Side-chain substitutions in a minibinder against a DUF2591 domain-containing protein

The binder covers a surface of the DUF2591 domain-containing protein formed mainly by strands and loops, where aromatic side chains lie among charged ones. Two helices of the 73-residue binder rest against it. All structures and binding effects described here are computed, not measured.

Target sequence: MGEFVEVKTAELVGAALDWAVARVEAVENLVLRKGQPAFERDFDPDCWADDHDMKLFKCWRFYTPSTDWGQGGPLIDKFKIGITHDRLDKKGLACQAIPKASPFPSYGGTTLTAACRAIVASKLGETVSIPRELLP

Starting binder sequence: SPMEEEIKRRLRRVIRKHLALAKEEGKGSEETMDVLEDLLEQFKQKAKKKFGASDEDLQKMIDRETEIELRNQ

Folding the sequences together gives this model.
């Protein structure tokens, strides 16, 4: 990760939004793989292997809370995000997300995008530094 | 040989465990294969160190066993 760019939280989408959420969540062992946040975890293929060299594998998984309900759904509950559908924003109808920590709404075309923006806004503010490689 | 069969047994367990976890976690095929490729490279380096097998022999085993396991999905 080299150069950082200041980005409006309300404009974050995709990998950039996921990265900002990873910052809020202090995701351990965070790396960037193929332009996407990812984390490493231990992988043990066989409890029968006793030797050290054949047990210690690492594998990675993409961190995609803004598009993966298995990752993003728990965050909605954790941050007590209020979700309202079919709310008018300046570009038409959207999902509205209001976090417990702030009265200010965030918007997105999907529930997870709106919720992740709300989380980032409440914890990191209206702008966030994003690695340039995660931006279009 | 007994060494080759032990290497293949351990290799199949790596592949099968990974594919089972990927299925349980709902990973897409691209992510599944990218992670598998990384795990198989780790396996090759470990097997070279532990068993003294050549890189070429290990890569042939890996390619063959991976093809078989993917076909069985």

Substitutions always refer to the binder. Each trial is compared with the reference, the best design up to that point, which is initially the starting binder.

(1) The first trial combines p.Arg13Gln and p.Leu39Gln. Arg13 rests on target Trp48, and Leu39 on target Phe43, Phe57 and Cys59. Once both are made, the binder is predicted to grip far more loosely than the reference. No reliable binding arrangement emerges. A polar amide probably suits the hydrophobic surroundings of position 39 poorly, although either substitution could be responsible.

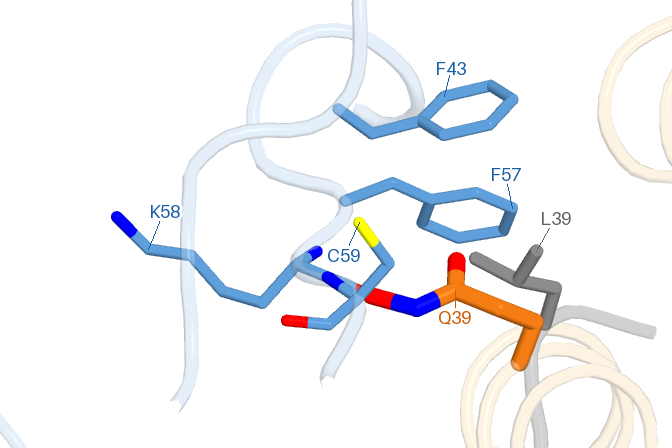
Binder p.Leu39Gln beside target Phe43, Phe57 and Cys59, with the old side chain gray, the new one orange and target residues blue. In every panel, a dashed line is a polar contact in that particular model; a bond that most other predictions lack is treated as absent in the text.

(2) In p.Lys17Ala with p.Ser29Arg, the original lysine lies against target Phe43 and Pro45, while the serine has no lasting contact. This variant is predicted to bind better and becomes the reference. Ala17 keeps the lysine's partners, and Arg29 makes no stable contact. Binder Arg10 leaves target Asp51 for Cys47, Trp48 and Asp50. A smaller residue at 17 may let the helix settle better, but the two effects are not separated.

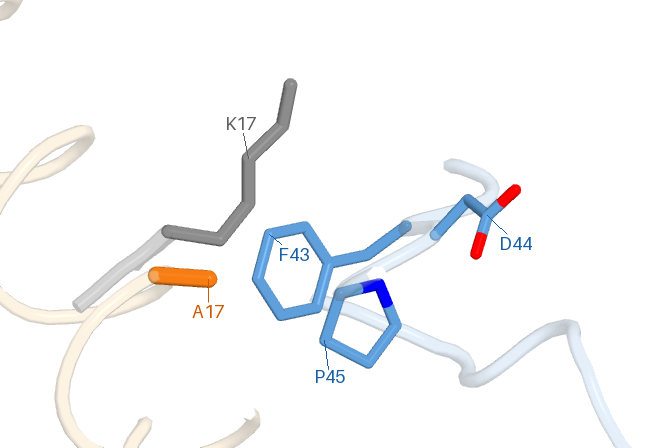
Binder p.Lys17Ala beside target Phe43, Asp44 and Pro45.

(3) The substitution p.Phe43Ile replaces a binder ring that contacts target Trp48 and Phe57. Judged against the reference, it greatly diminishes predicted binding. The model cannot place the binder with confidence, suggesting that a shorter, branched side chain cannot stand in for a flat ring among these aromatics.

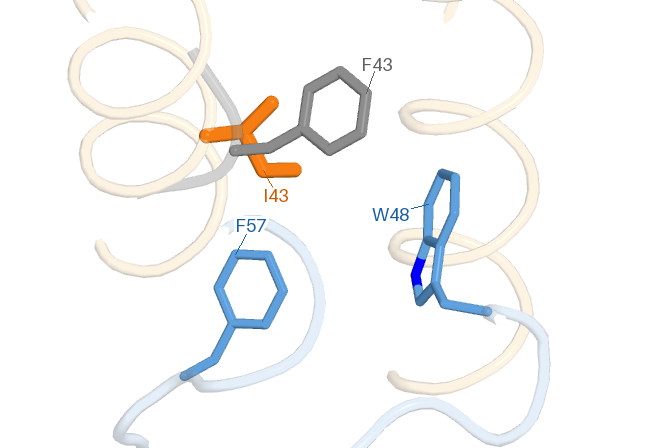
Binder p.Phe43Ile beside target Trp48 and Phe57.

(4) Here p.Asp34Trp accompanies p.Lys46Gln. Asp34 forms a salt bridge with target Lys34 and touches Trp60; Lys46 lies along target Trp48, Met54 and Phe57 and hydrogen-bonds to the backbone of Met54 and Leu56. With both made, the expected grip is about as tight as before, and the reference stands. Trp34 spreads over target Lys34, Trp60 and Phe62, while Gln46 exchanges the backbone bonds for one to target Trp48. Gains and losses may cancel.

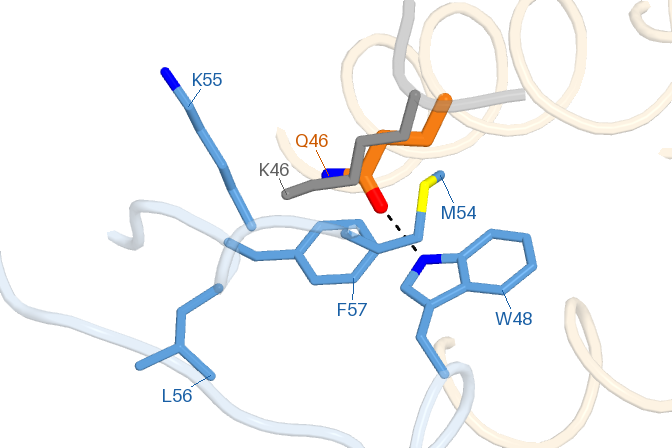
Binder p.Lys46Gln beside target Trp48, Met54, Leu56 and Phe57.

(5) The substitution p.Arg10Tyr removes an arginine that bonds to the backbone of target Cys47, rests on Trp48 and pairs with Asp50. The variant is predicted to bind worse and is dropped. Tyr10 touches only target Met54, and the loss of a positive anchor on this acidic loop is the likely cost.

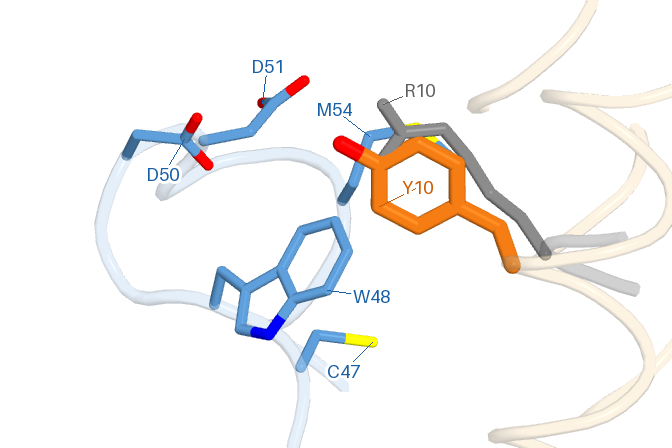
Binder p.Arg10Tyr beside target Cys47, Trp48, Asp50 and Met54.

(6) The pair p.Val35Leu and p.Ala47Thr alters a valine lying on target Trp60 and an alanine that grazes target Trp48. Relative to the reference, computed binding falls sharply. Both new residues keep the same partners, while binder His18 loses target Phe43. The contacts do not explain so large a decline, though added bulk may disturb the helices.

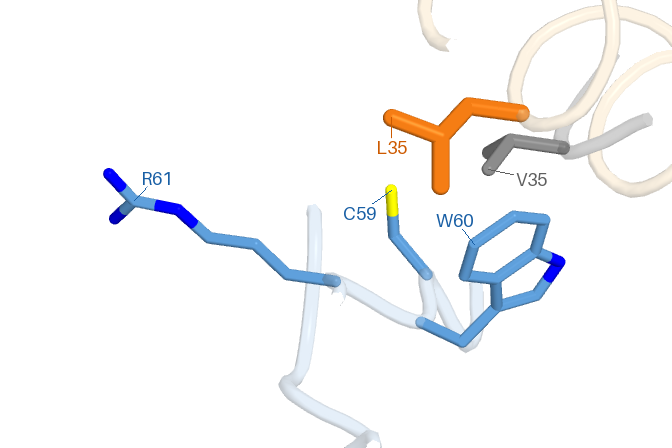
Binder p.Val35Leu beside target Cys59, Trp60 and Arg61.

(7) The substitution p.Glu30Met replaces a glutamate that forms a salt bridge with target Lys34. Once it is made, the binder should, by prediction, hold about as tightly as the reference, which is retained. Met30 finds no lasting partner, so the salt bridge appears to contribute little.

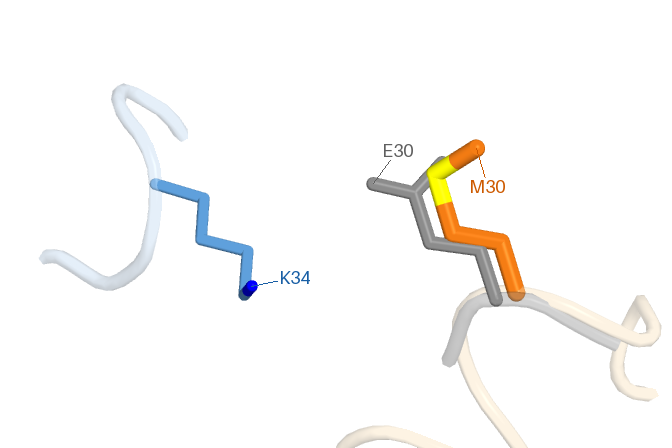
Binder p.Glu30Met beside target Lys34.

(8) This trial joins p.Arg13Lys to p.Ala47Trp. Arg13 now engages both the backbone and the charge of target Asp46 and touches Cys47; Ala47 only brushes target Trp48. The variant is expected to bind worse and is set aside. Lys13 keeps only target Cys47, Trp47 meets target Met54, and binder Arg10 loses its polar contacts with the loop. Either the lost guanidinium group or the added indole could unsettle this region.

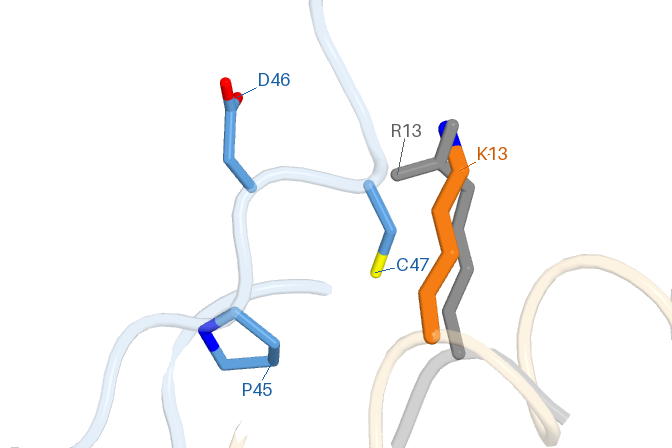
Binder p.Arg13Lys beside target Pro45, Asp46 and Cys47.

(9) In p.Ala17Asp with p.Phe43Leu, the alanine sits against target Phe43 and Pro45, and the binder's phenylalanine against target Trp48 and Phe57. Together they confer greatly diminished predicted binding. Asp17 adds a hydrogen bond to the backbone of target Asp46 but brings a negative charge toward an acidic loop. Leu43 loses target Trp48, in keeping with the apparent need for a ring in trial 3. Both may contribute.

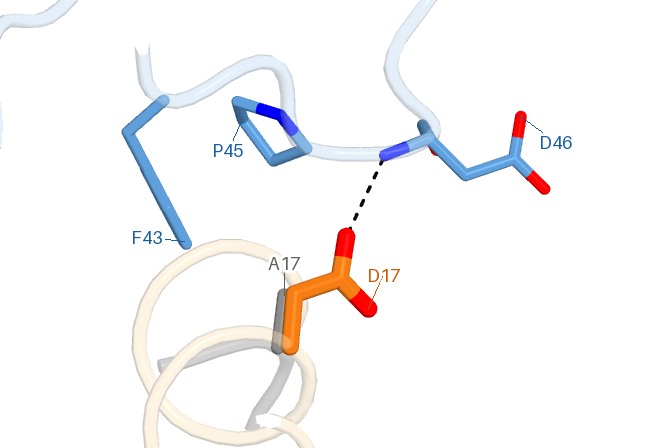
Binder p.Ala17Asp beside target Phe43, Pro45 and Asp46.

(10) The substitution p.Glu31His changes a residue that contacts target Trp60 and Phe62 and hydrogen-bonds to the Phe62 backbone. The modelled grip is looser than that of the reference, which stays. His31 touches only target Arg61, suggesting that the imidazole cannot reproduce the carboxylate's backbone bond.

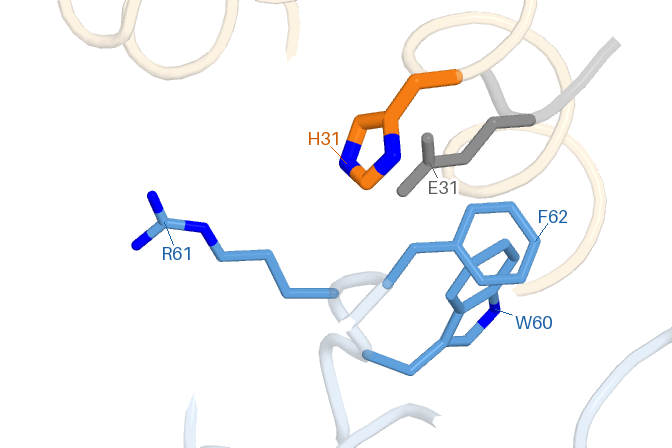
Binder p.Glu31His beside target Trp60, Arg61 and Phe62.

(11) Next, p.Gln42Met is paired with p.Lys46Trp. Gln42 contacts target Phe57 and Lys58 and bonds to the Lys58 backbone; Lys46 bonds to the backbone of target Met54 and Leu56 while lying on Trp48, Met54 and Phe57. The variant is predicted to bind far worse and is dropped. Met42 hardly reaches the target, and Trp46 rests on target Asp53, Met54 and Phe57. Losing the backbone bonds at both positions together is a plausible cause.

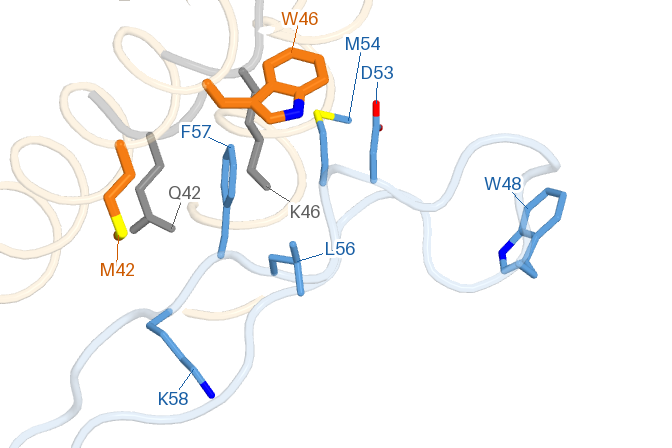
Binder p.Gln42Met and p.Lys46Trp beside target Trp48, Met54, Leu56, Phe57 and Lys58.

(12) The substitution p.Ala47Leu enlarges a residue in marginal contact with target Trp48. Against the reference, it greatly reduces predicted binding, and no dependable complex is obtained. Space here is probably tight, which would also fit the threonine and tryptophan variants, although each carried a second substitution.

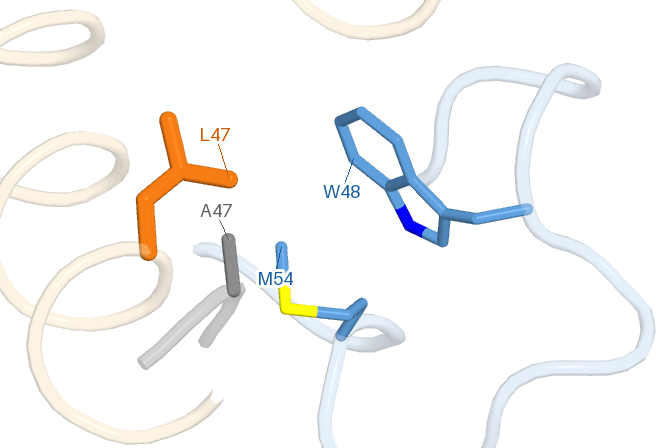
Binder p.Ala47Leu beside target Trp48 and Met54.

(13) The substitution p.Asp34Leu replaces the aspartate that pairs with target Lys34 and touches Trp60. Once it is made, the binder is predicted to grip more tightly, and this design becomes the reference. Leu34 lies against the same residues without the salt bridge. Nonpolar contact with the indole and the lysine's carbon chain seems to be worth more than the charge pair. Tryptophan brought no net gain in trial 4, but its size or the accompanying substitution may have offset a benefit.

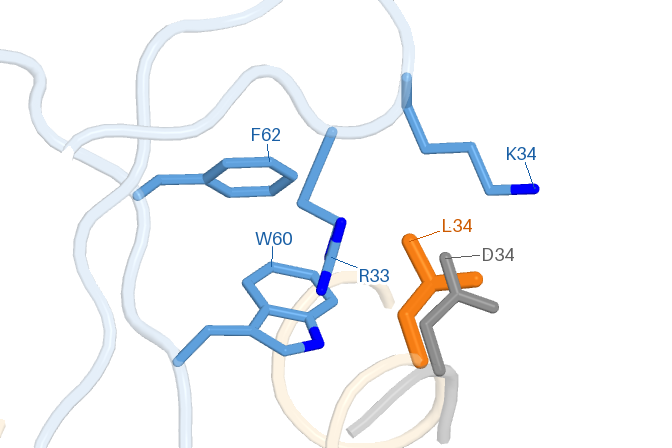
Binder p.Asp34Leu beside target Lys34, Trp60 and Phe62.

(14) The substitution p.Gln42Leu removes the amide that bonds to the backbone of target Lys58, beside Phe57. The variant is computed to bind worse and is not kept. Leu42 retains only target Phe57, and binder Arg10 loses its bonds to target Cys47 and Asp50. As with methionine, a nonpolar side chain cannot supply the hydrogen bond that probably helps position this helix.

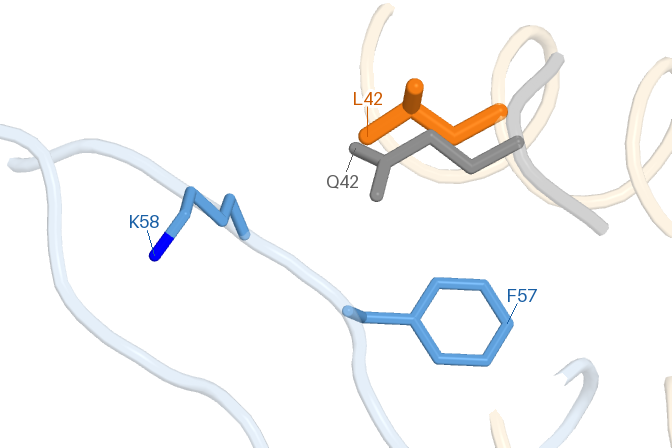
Binder p.Gln42Leu beside target Phe57 and Lys58.

(15) In p.His18Phe with p.Lys27Gln, the histidine touches target Phe43, while the lysine rests on target Arg61, close to the like charge of Arg41. The pair confers improved predicted binding and is carried forward as the reference. Phe18 reaches target Cys59 as well as Phe43, Gln27 stays on target Arg61, and binder Glu31 gains a salt bridge to that arginine. Fuller packing and relief of repulsion are both plausible reasons.

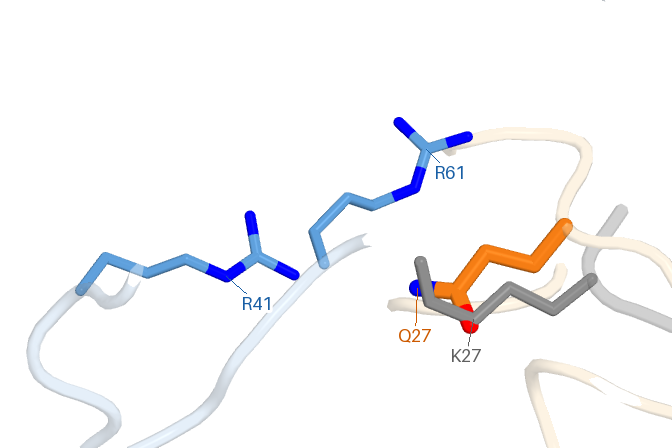
Binder p.Lys27Gln beside target Arg41 and Arg61.

(16) This trial combines p.Leu39Phe and p.Lys46Arg. Leu39 contacts target Phe43, Phe57 and Cys59, and Lys46 spans target Trp48, Met54, Leu56 and Phe57. With both made, the predicted grip is far looser, so the reference stands. Phe39 loses target Cys59, Arg46 keeps the backbone bonds but loses target Trp48, and binder Val14 parts from target Phe57. Either larger side chain may crowd a close fit.

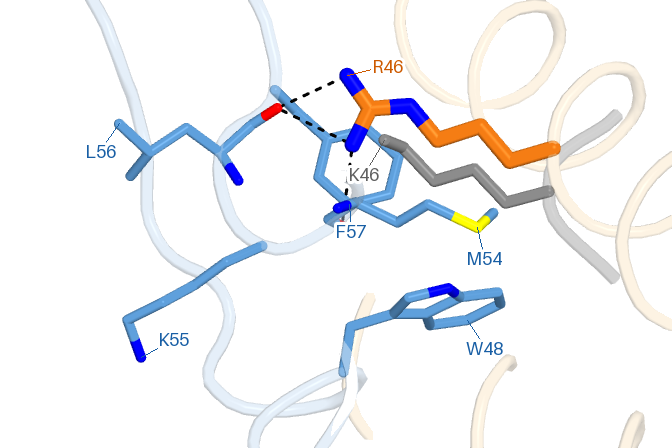
Binder p.Lys46Arg beside target Trp48, Met54, Leu56 and Phe57.

(17) The pair p.Phe18Lys and p.Lys50Gln alters the ring on target Phe43 and Cys59, and a lysine that touches target Trp48 and Met54 and pairs with Asp51. The variant shows no clear gain or loss in predicted binding and is not adopted. Lys18 keeps target Phe43 but approaches the positive Arg41, while Gln50 hydrogen-bonds to target Trp48. Either both positions are tolerant or the effects offset each other.

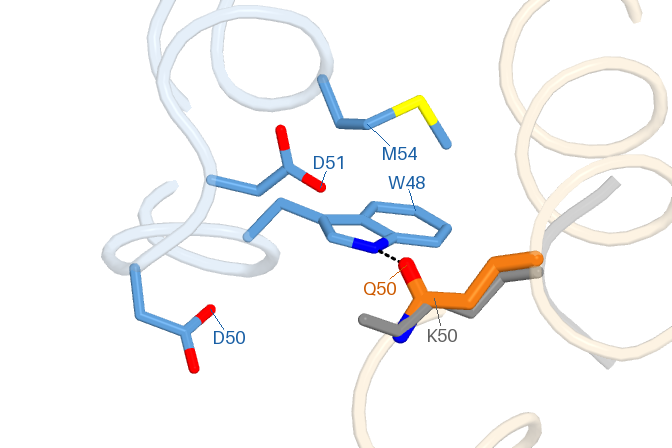
Binder p.Lys50Gln beside target Trp48, Asp51 and Met54.

(18) The substitution p.Glu31Phe replaces the glutamate that pairs with target Arg61 and bonds to the Phe62 backbone. Judged against the reference, it diminishes predicted binding and is discarded. Phe31 contacts target Gln36, Phe62 and Thr64 but makes neither polar interaction. As with histidine, a ring appears a poor exchange for the carboxylate.

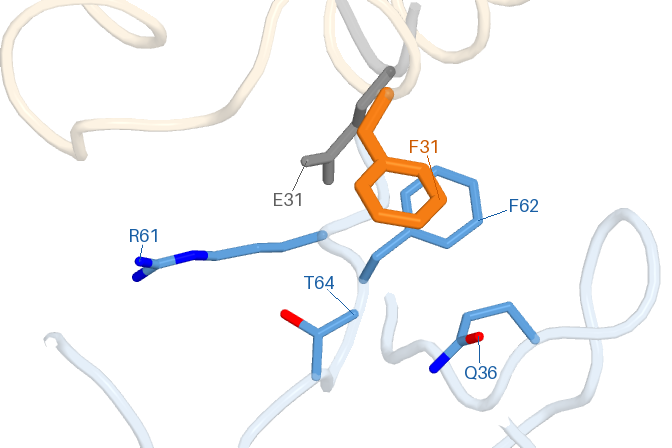
Binder p.Glu31Phe beside target Gln36, Arg61, Phe62 and Thr64.

The best design is that of trial 15, carrying p.Lys17Ala, p.His18Phe, p.Lys27Gln, p.Ser29Arg and p.Asp34Leu. Its interface is modelled with confidence, and it is predicted to bind far better than the starting binder.

Final binder sequence: SPMEEEIKRRLRRVIRAFLALAKEEGQGREETMLVLEDLLEQFKQKAKKKFGASDEDLQKMIDRETEIELRNQ

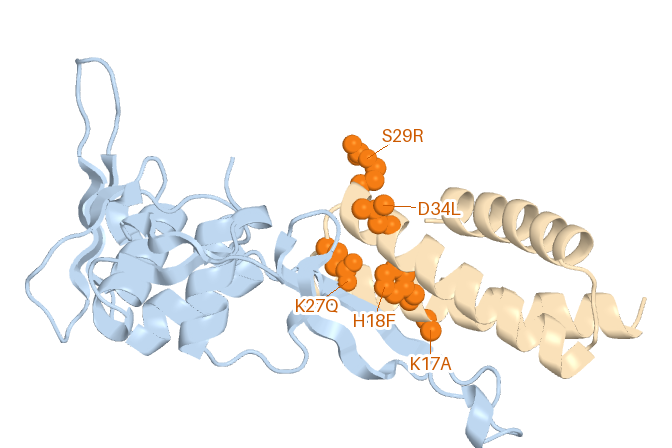
The final complex, with the target pale blue, the binder pale orange and side chains that differ from the start shown as orange spheres.

For this target, the predictions favor a closely fitted hydrophobic center: binder Phe43 against target Trp48 and Phe57, a small alanine at binder position 47, and leucine at binder position 34 against target Lys34 and Trp60. Paired substitutions give weaker support for binder Leu39, Val35 and Ala17. Around this center, they favor polar side chains that reach the target backbone: binder Arg10 at the acidic loop, Glu31 at target Phe62 and Gln42 at target Lys58, with less certain support for binder Arg13 and Lys46. A neutral residue at binder position 27, near the target's arginines, may also help. The changes to avoid are added bulk at binder position 47, loss of the ring at 43, and replacement of the polar anchors at 10, 31 and 42 with aromatic or nonpolar side chains.